A binder at this site on the VOC family protein from Parasphingorhabdus faced a mixed chemical problem: a glutamate-rich helix lay beside loops that offered both nonpolar side chains and exposed backbone. All structures and binding outcomes described here were computed, and none was measured.

Target sequence: MITGLHHVQLAMPEAGEEQAREFYSELLDIPERTKPATLQANGGCWFEKEQVRVHLGIERDFRPAKKAHPAFQASDFHNLMEKLKNAGYRIQSAEPVDHHSRFFVNDPFGNRIEFINAESEF

Starting antibody Fv: VH: EVQLVQSGAEVKKPGASVKVSCKASGYISPGYDIHWVRQAPGQGLEWIGGINPYWGVEFYRRKFQGRVTMTADTSTSTVYMELSSLRSEDTAVYYCARQDPFTRKMEYWGQGTLVTVSS VL: DVQVTQSPSSLSASVGDRVTITCRSSESAQNLQGRNYLSWYLHKPGKAPQLLIYEASKRASGVPDRFSGSGSGTDFTLTISSLQPEDFATYYCQQNRYLEGTFGQGTKVEIK

In silico complex, binder last:
Amino acid sequence: MITGLHHVQLAMPEAGEEQAREFYSELLDIPERTKPATLQANGGCWFEKEQVRVHLGIERDFRPAKKAHPAFQASDFHNLMEKLKNAGYRIQSAEPVDHHSRFFVNDPFGNRIEFINAESEF
Amino acid sequence: EVQLVQSGAEVKKPGASVKVSCKASGYISPGYDIHWVRQAPGQGLEWIGGINPYWGVEFYRRKFQGRVTMTADTSTSTVYMELSSLRSEDTAVYYCARQDPFTRKMEYWGQGTLVTVSS
Amino acid sequence: DVQVTQSPSSLSASVGDRVTITCRSSESAQNLQGRNYLSWYLHKPGKAPQLLIYEASKRASGVPDRFSGSGSGTDFTLTISSLQPEDFATYYCQQNRYLEGTFGQGTKVEIK
């Protein structure tokens, strides 16, 4: 029986670790976790904070998916949106879902990322 | 050798749009971005935004979001910047520059494109 | 938005003078690994900007030893140890820790 979502695996191009750290750790405040030693030769970065686990793996010939994306619940939603705007990210608005506001951003590699306001609009 | 060649000067009326091209010669790796910077008469350099042409990732200074669109045609190694709803204060020389993904240095610049907005 | 302020806005100097220009960023240019994403450019009318310094202190290829950069975090300095005739230009710092690459307002170095 499935009991929860353990982590999300995303891909990035070779040598993308610095850009991944900027977006996921510095801007989204998901600290980098050191990968297990047996996996370090593969490159990539793991970002984990409480139940939020995002893994960026290196993919040769990387191309971002056009539709597939994770969705993160966000507290302090409007401040997160402003932080991303101030860093130069393009905010892509969308209609609310179940009374929750949301927006999309592409990460530095073009991965589509959804943010949903953890608080209901009504 | 990397060279960036921009399209020629433009004269536009207020309310119109302008589309400036920047063609790169040589290899453009997936990690490099093309940035756009302008200088109005008597003013300093102003960063507008940029695009990674391989992954289609666009980014803009907040004041230009909604008025600027950047696109790329990888088959011709050309990126485009389109600025809409032009005003007289958009009169400037517009530069494209290639940014290194690791050092963030902008070492290679286009020759600049003068855009004049007048009635 | 990140604010980047240079000082002075202009200065007059003679060939051979030591020139110091400062740059202050409202937000840190330093990442978690300690790298400072701050660059310095020289700009003359009718020409594209020319990169001088990147990562706060590294000289770009072909840039003379008289140009040096220092600083970290929010405060940075460009020094020209002995001004030459070709150094009369406008100088810009740029903070580009993230996607946005904010320029300072510029410092015009004029012949005295």

Numbering is sequential along each chain. Binder residues are marked VH or VL, and unmarked residues belong to the target. Each step was made from, and compared with, the best design so far, called the parent.

Step 1 was VL E100S in CDR-L3, where the glutamate had made a backbone-to-backbone hydrogen bond with Ala87. For this variant, predicted binding improved greatly, and it became the parent. The serine kept that bond and added one to the backbone of Asn86, although VL Tyr98 lost its contacts with Glu26. Removing a negative charge near an acidic target may have helped along with the new bond.

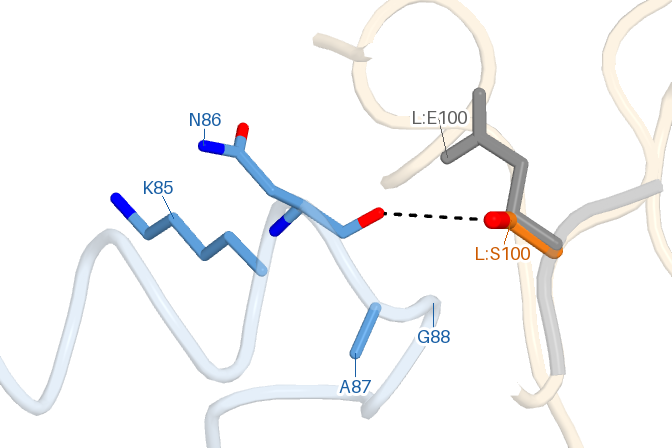
VL E100S near Asn86 and Ala87, with the old side chain gray, the new one orange and target residues blue. In every panel, a dashed line is a polar contact in that particular model; the text counts only contacts that most of the models share.

Step 2 combined VH F59W with VL Y37L/Y98M. VH Phe59 had grazed Gly88, VL Tyr37 had hydrogen-bonded to Glu18, and VL Tyr98 had rested against Glu22, Leu27 and Ala87. The variant behaved in the model as a severely compromised binder and was dropped. It could not be placed reliably on the target. Losing two interface tyrosines was a plausible cause, but no single mutation could be blamed.

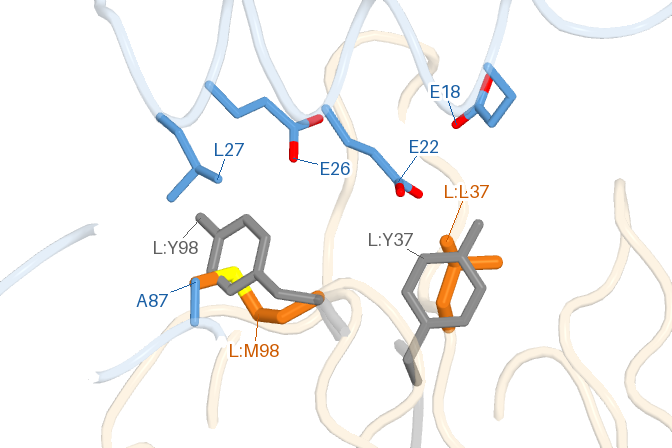
VL Y37L/Y98M with Glu18, Glu22, Leu27 and Ala87.

Step 3 was VH F102L in CDR-H3, whose phenyl ring had lain against Ala15. This mutation tended to leave predicted binding alone, and the parent was retained. Leucine only brushed Ala15, suggesting that the ring's fuller contact had contributed little.

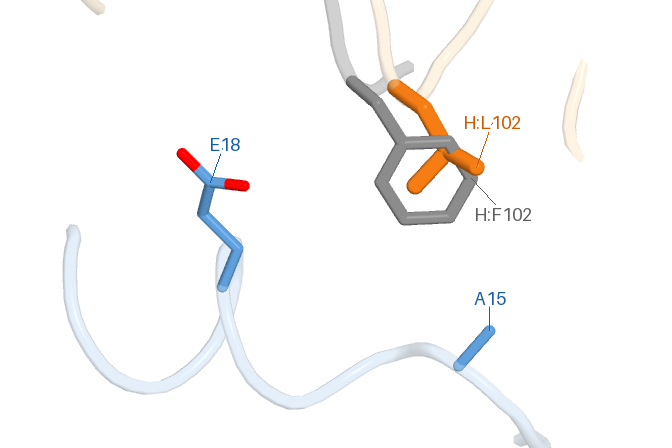
VH F102L beside Ala15 and Glu18.

Step 4 introduced VH V57Y/P101A/R104Q. The valine had skimmed the loop from Asp107 to Gly110, the proline had just reached Gln19, and the arginine had formed a salt bridge with Glu22. With these mutations in the binder, predicted affinity fell steeply, and they were discarded. No dependable binding orientation emerged. Glutamine could not replace the arginine's charge, and tyrosine may have crowded the loop, but these effects were not separated.

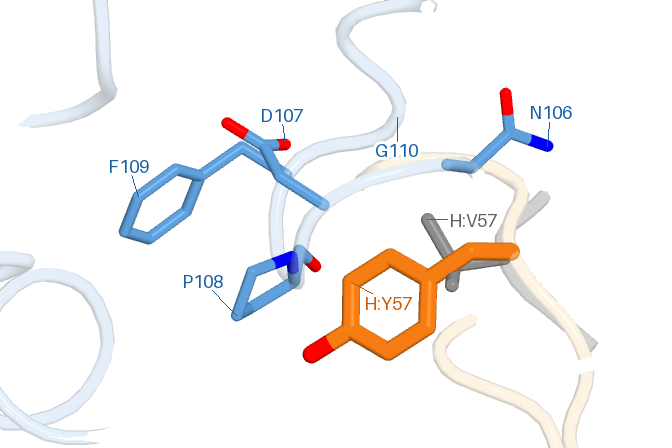
VH V57Y, laid onto the parent's pose, beside Asn106 through Gly110.

Step 5 made VL R97Y/Y98H in CDR-L3. The arginine had paired with Glu26, and the tyrosine had covered Glu22, Leu27 and Ala87. Compared with the parent, the pair was predicted to reduce affinity sharply and was not kept. The modelled complex was too uncertain to supply contacts. Giving up a salt bridge and a large ring together probably loosened the loop's hold on the acidic helix.

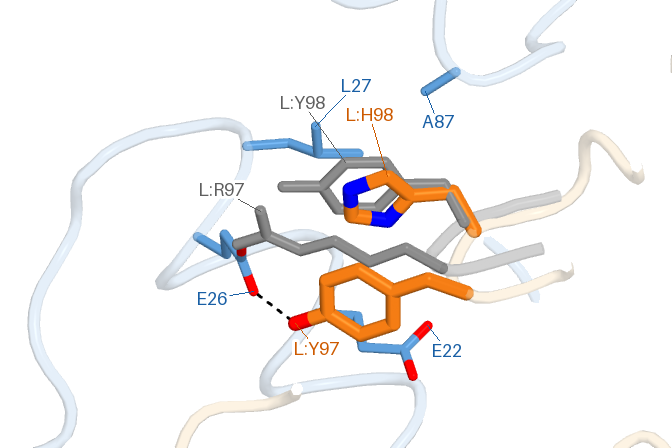
VL R97Y/Y98H with Glu22, Glu26, Leu27 and Ala87.

Step 6 joined VH P101Y/R104K to VL R97S. The proline had lightly touched Gln19, while VH Arg104 and VL Arg97 had bridged to Glu22 and Glu26, respectively. Computed binding deteriorated badly, so the parent stayed. No trustworthy placement was found. Retaining a positive charge at VH 104 was evidently not enough in this combination, perhaps because the other bridge was gone or the tyrosine was too bulky.

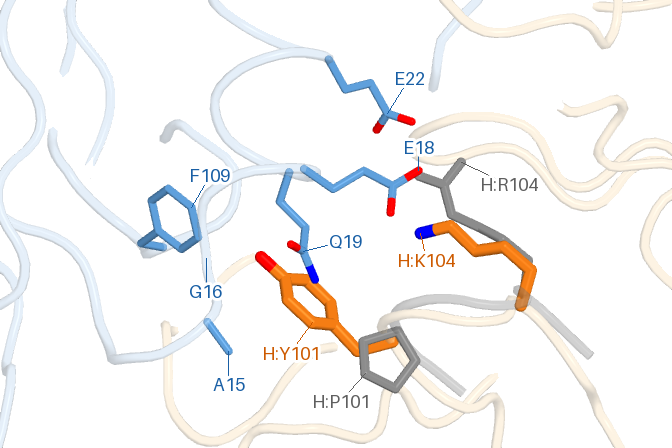
VH P101Y/R104K, superimposed on the parent's pose, near Ala15, Gln19 and Glu22.

Step 7 paired VH W55L in CDR-H2 with VL Q33R in CDR-L1. The tryptophan had sat against Pro13, Phe62 and Phe109, and the glutamine had scarcely reached Arg21. The variant was modelled as an improved binder and became the parent. Leucine still met both phenylalanines, VL Arg33 formed a salt bridge with Glu18 despite the nearby positive charge of Arg21, and VH Tyr54 gained a backbone hydrogen bond with Arg63. The extra charge pair was an attractive explanation, though neither mutation was tested alone.

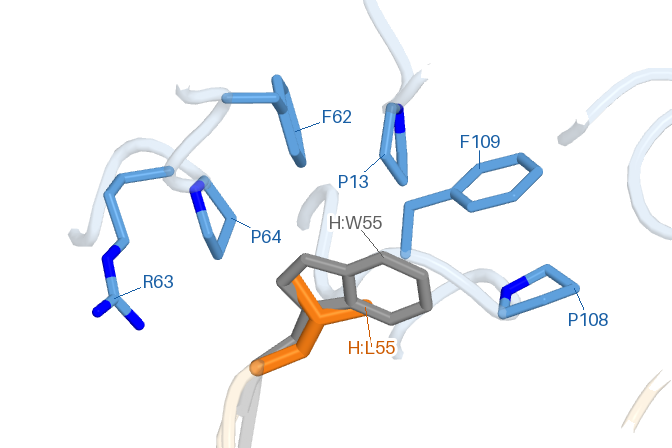
VH W55L among Pro13, Phe62 and Phe109.

Step 8 comprised VH F59Y and VL L99G. The phenylalanine had grazed Gly88, while the leucine had nestled against Gly88 and Tyr89 and shared a backbone hydrogen bond with Ala87. The combination tended to worsen predicted binding and was set aside. Glycine kept only the backbone bond, and VL Ser100 lost its bond to Asn86. VH Tyr59 now contacted Gly88 and Tyr89, and VH Glu58 bridged to Arg90. These gains apparently did not offset the missing leucine side chain or glycine's added flexibility.

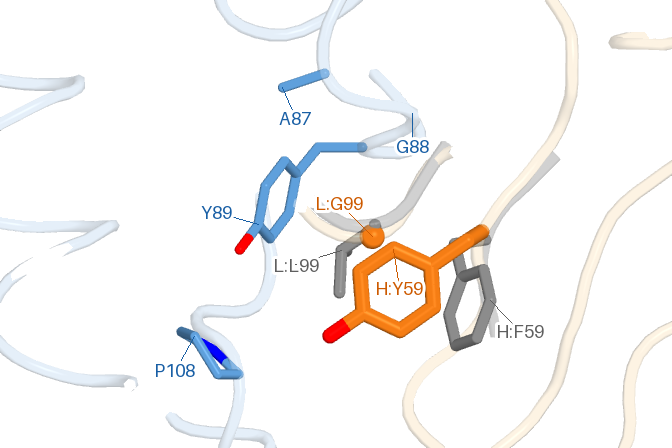
VH F59Y and VL L99G around Ala87, Gly88 and Tyr89.

Step 9 was VL L99E, changing the same leucine beside Ala87, Gly88 and Tyr89. When glutamate went in, expected affinity dropped far below the parent's, and leucine was retained. The variant had no reliable bound structure. A carboxylate was probably costly to strip of water in a spot that had accommodated a hydrocarbon.

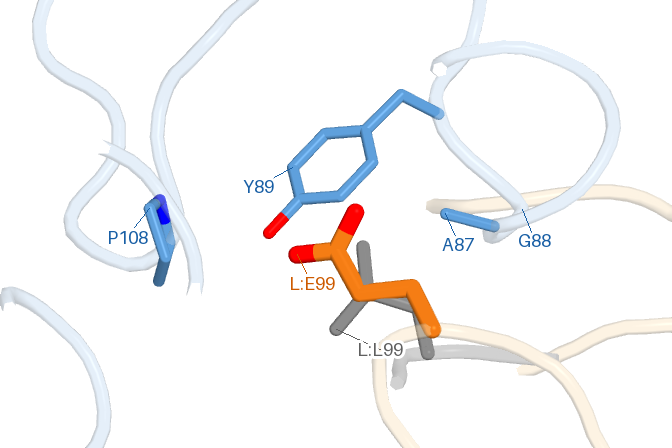
VL L99E, overlaid on the parent's pose, near Ala87, Gly88, Tyr89 and Pro108.

Step 10 combined VH L55F with VL R97Y. The leucine had contacted Phe62 and Phe109, and the arginine had bridged to Glu26. The pair was predicted to reduce affinity and was not carried forward. Phenylalanine additionally reached Pro13, while tyrosine leaned on Glu22 and hydrogen-bonded to Glu26. Elsewhere, the bonds from VH Tyr60 to Gly88 and from VL Ser100 to Asn86 disappeared. A neutral hydrogen bond may have been a poor substitute for the salt bridge.

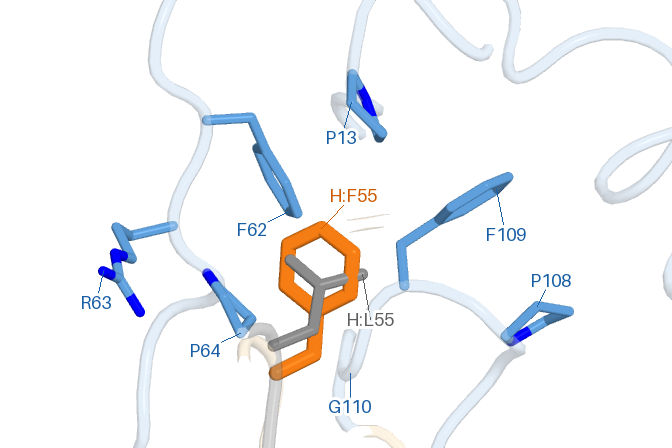
VH L55F with Pro13, Phe62 and Phe109.

Step 11 brought together VH P101N/F102L and VL Y98F. In this parent the proline had no steady contact, the phenylalanine lay on Ala15, and the tyrosine covered Glu22, Leu27 and Ala87. Predicted binding improved, and all three mutations passed into the new parent. VL Phe98 kept the tyrosine's contacts and added Glu26, VH Asn101 and VH Leu102 merely brushed Gln19 and Ala15, and VH Pro30 settled against Pro13. Since VH F102L had been neutral in an earlier parent, the other two mutations were likelier contributors.

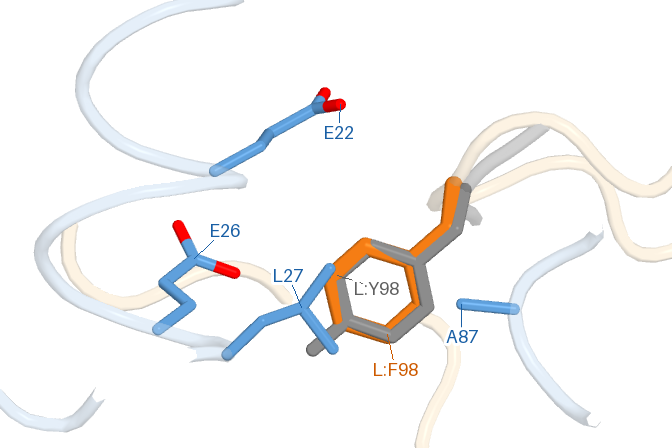
VL Y98F against Glu22, Glu26, Leu27 and Ala87.

Step 12 was VL R97N alone, at the arginine that paired with Glu26. The variant behaved as a weaker binder in the prediction, so arginine stayed. The shorter, uncharged asparagine made no lasting target contact, which pointed to the salt bridge as a real contributor in the model.

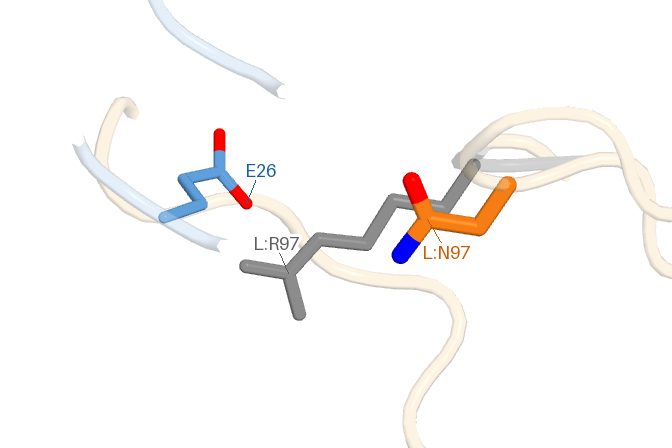
VL R97N opposite Glu26.

Step 13 made VH N101S with VL F98Y/S100R. The asparagine had skimmed Gln19, and the phenylalanine had contacted Glu22, Glu26, Leu27 and Ala87. VL Ser100 by then held only its backbone bond to Ala87. The set tended to improve computed binding and became the parent. VH Ser101 still skimmed Gln19, VL Tyr98 traded the Glu26 contact for a backbone hydrogen bond with Glu22, and VL Arg100 bonded to the backbones of both Asn86 and Ala87. VH Gln65 also engaged Arg90 and Ile91. The added hydrogen bonds and positive charge may have helped, but the credit could not be divided.

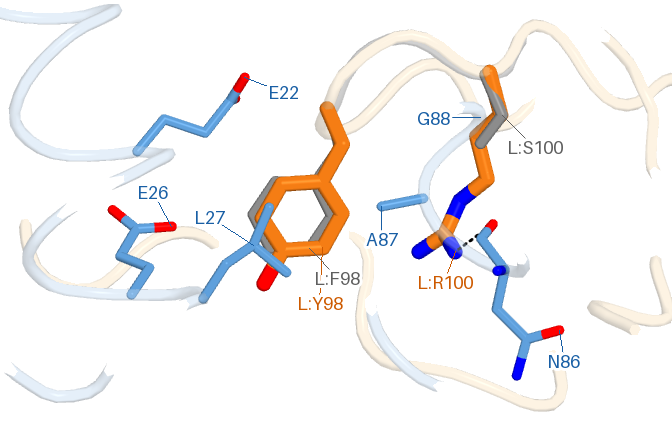
VL F98Y/S100R with Glu22, Leu27, Asn86 and Ala87.

Step 14 was VL Y98H, at the tyrosine that bonded to Glu22 and lay across Glu22, Leu27 and Ala87. With histidine in place, predicted affinity fell, and the mutation was rejected. The smaller, more polar ring still met Leu27 and Ala87 but lost both interactions with Glu22, probably because it filled the space less well.

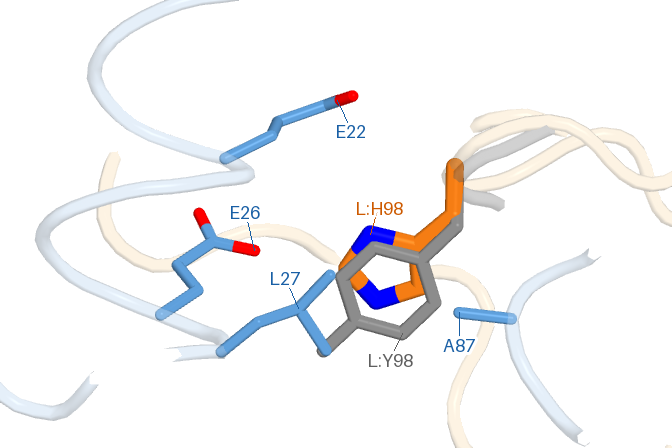
VL Y98H beside Glu22, Glu26, Leu27 and Ala87.

The best design overall came from step 13 and was predicted to bind far better than the start. It carried VH W55L/P101S/F102L and VL Q33R/E100R.

Final sequence: VH: EVQLVQSGAEVKKPGASVKVSCKASGYISPGYDIHWVRQAPGQGLEWIGGINPYLGVEFYRRKFQGRVTMTADTSTSTVYMELSSLRSEDTAVYYCARQDSLTRKMEYWGQGTLVTVSS VL: DVQVTQSPSSLSASVGDRVTITCRSSESAQNLRGRNYLSWYLHKPGKAPQLLIYEASKRASGVPDRFSGSGSGTDFTLTISSLQPEDFATYYCQQNRYLRGTFGQGTKVEIK

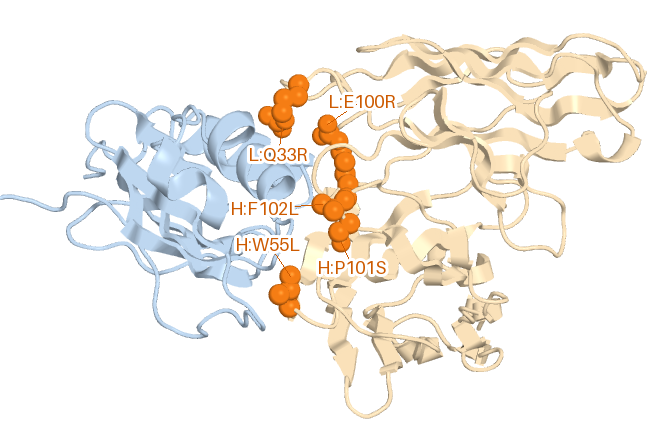
The whole final complex, with the target pale blue, the binder pale orange and side chains that differ from the start as orange spheres.

The predictions favored arginines facing the acidic helix: VL 33 at Glu18, VH 104 at Glu22 and VL 97 at Glu26, of which only the last was tested alone. In CDR-L3 they preferred tyrosine or phenylalanine at VL 98, nonpolar leucine at VL 99, and serine or arginine at VL 100, with backbone bonds to Ala87. Leucine sufficed at VH 55 against Phe62 and Phe109, and VH 102 needed no ring. The framework residues VH Tyr60, VH Arg62 and VH Gln65 held the stretch from Glu82 to Ile91 but were never varied. The predictions argued against glutamate at VL 99 or VL 100, histidine at VL 98, and giving up the positive charge at VL 97.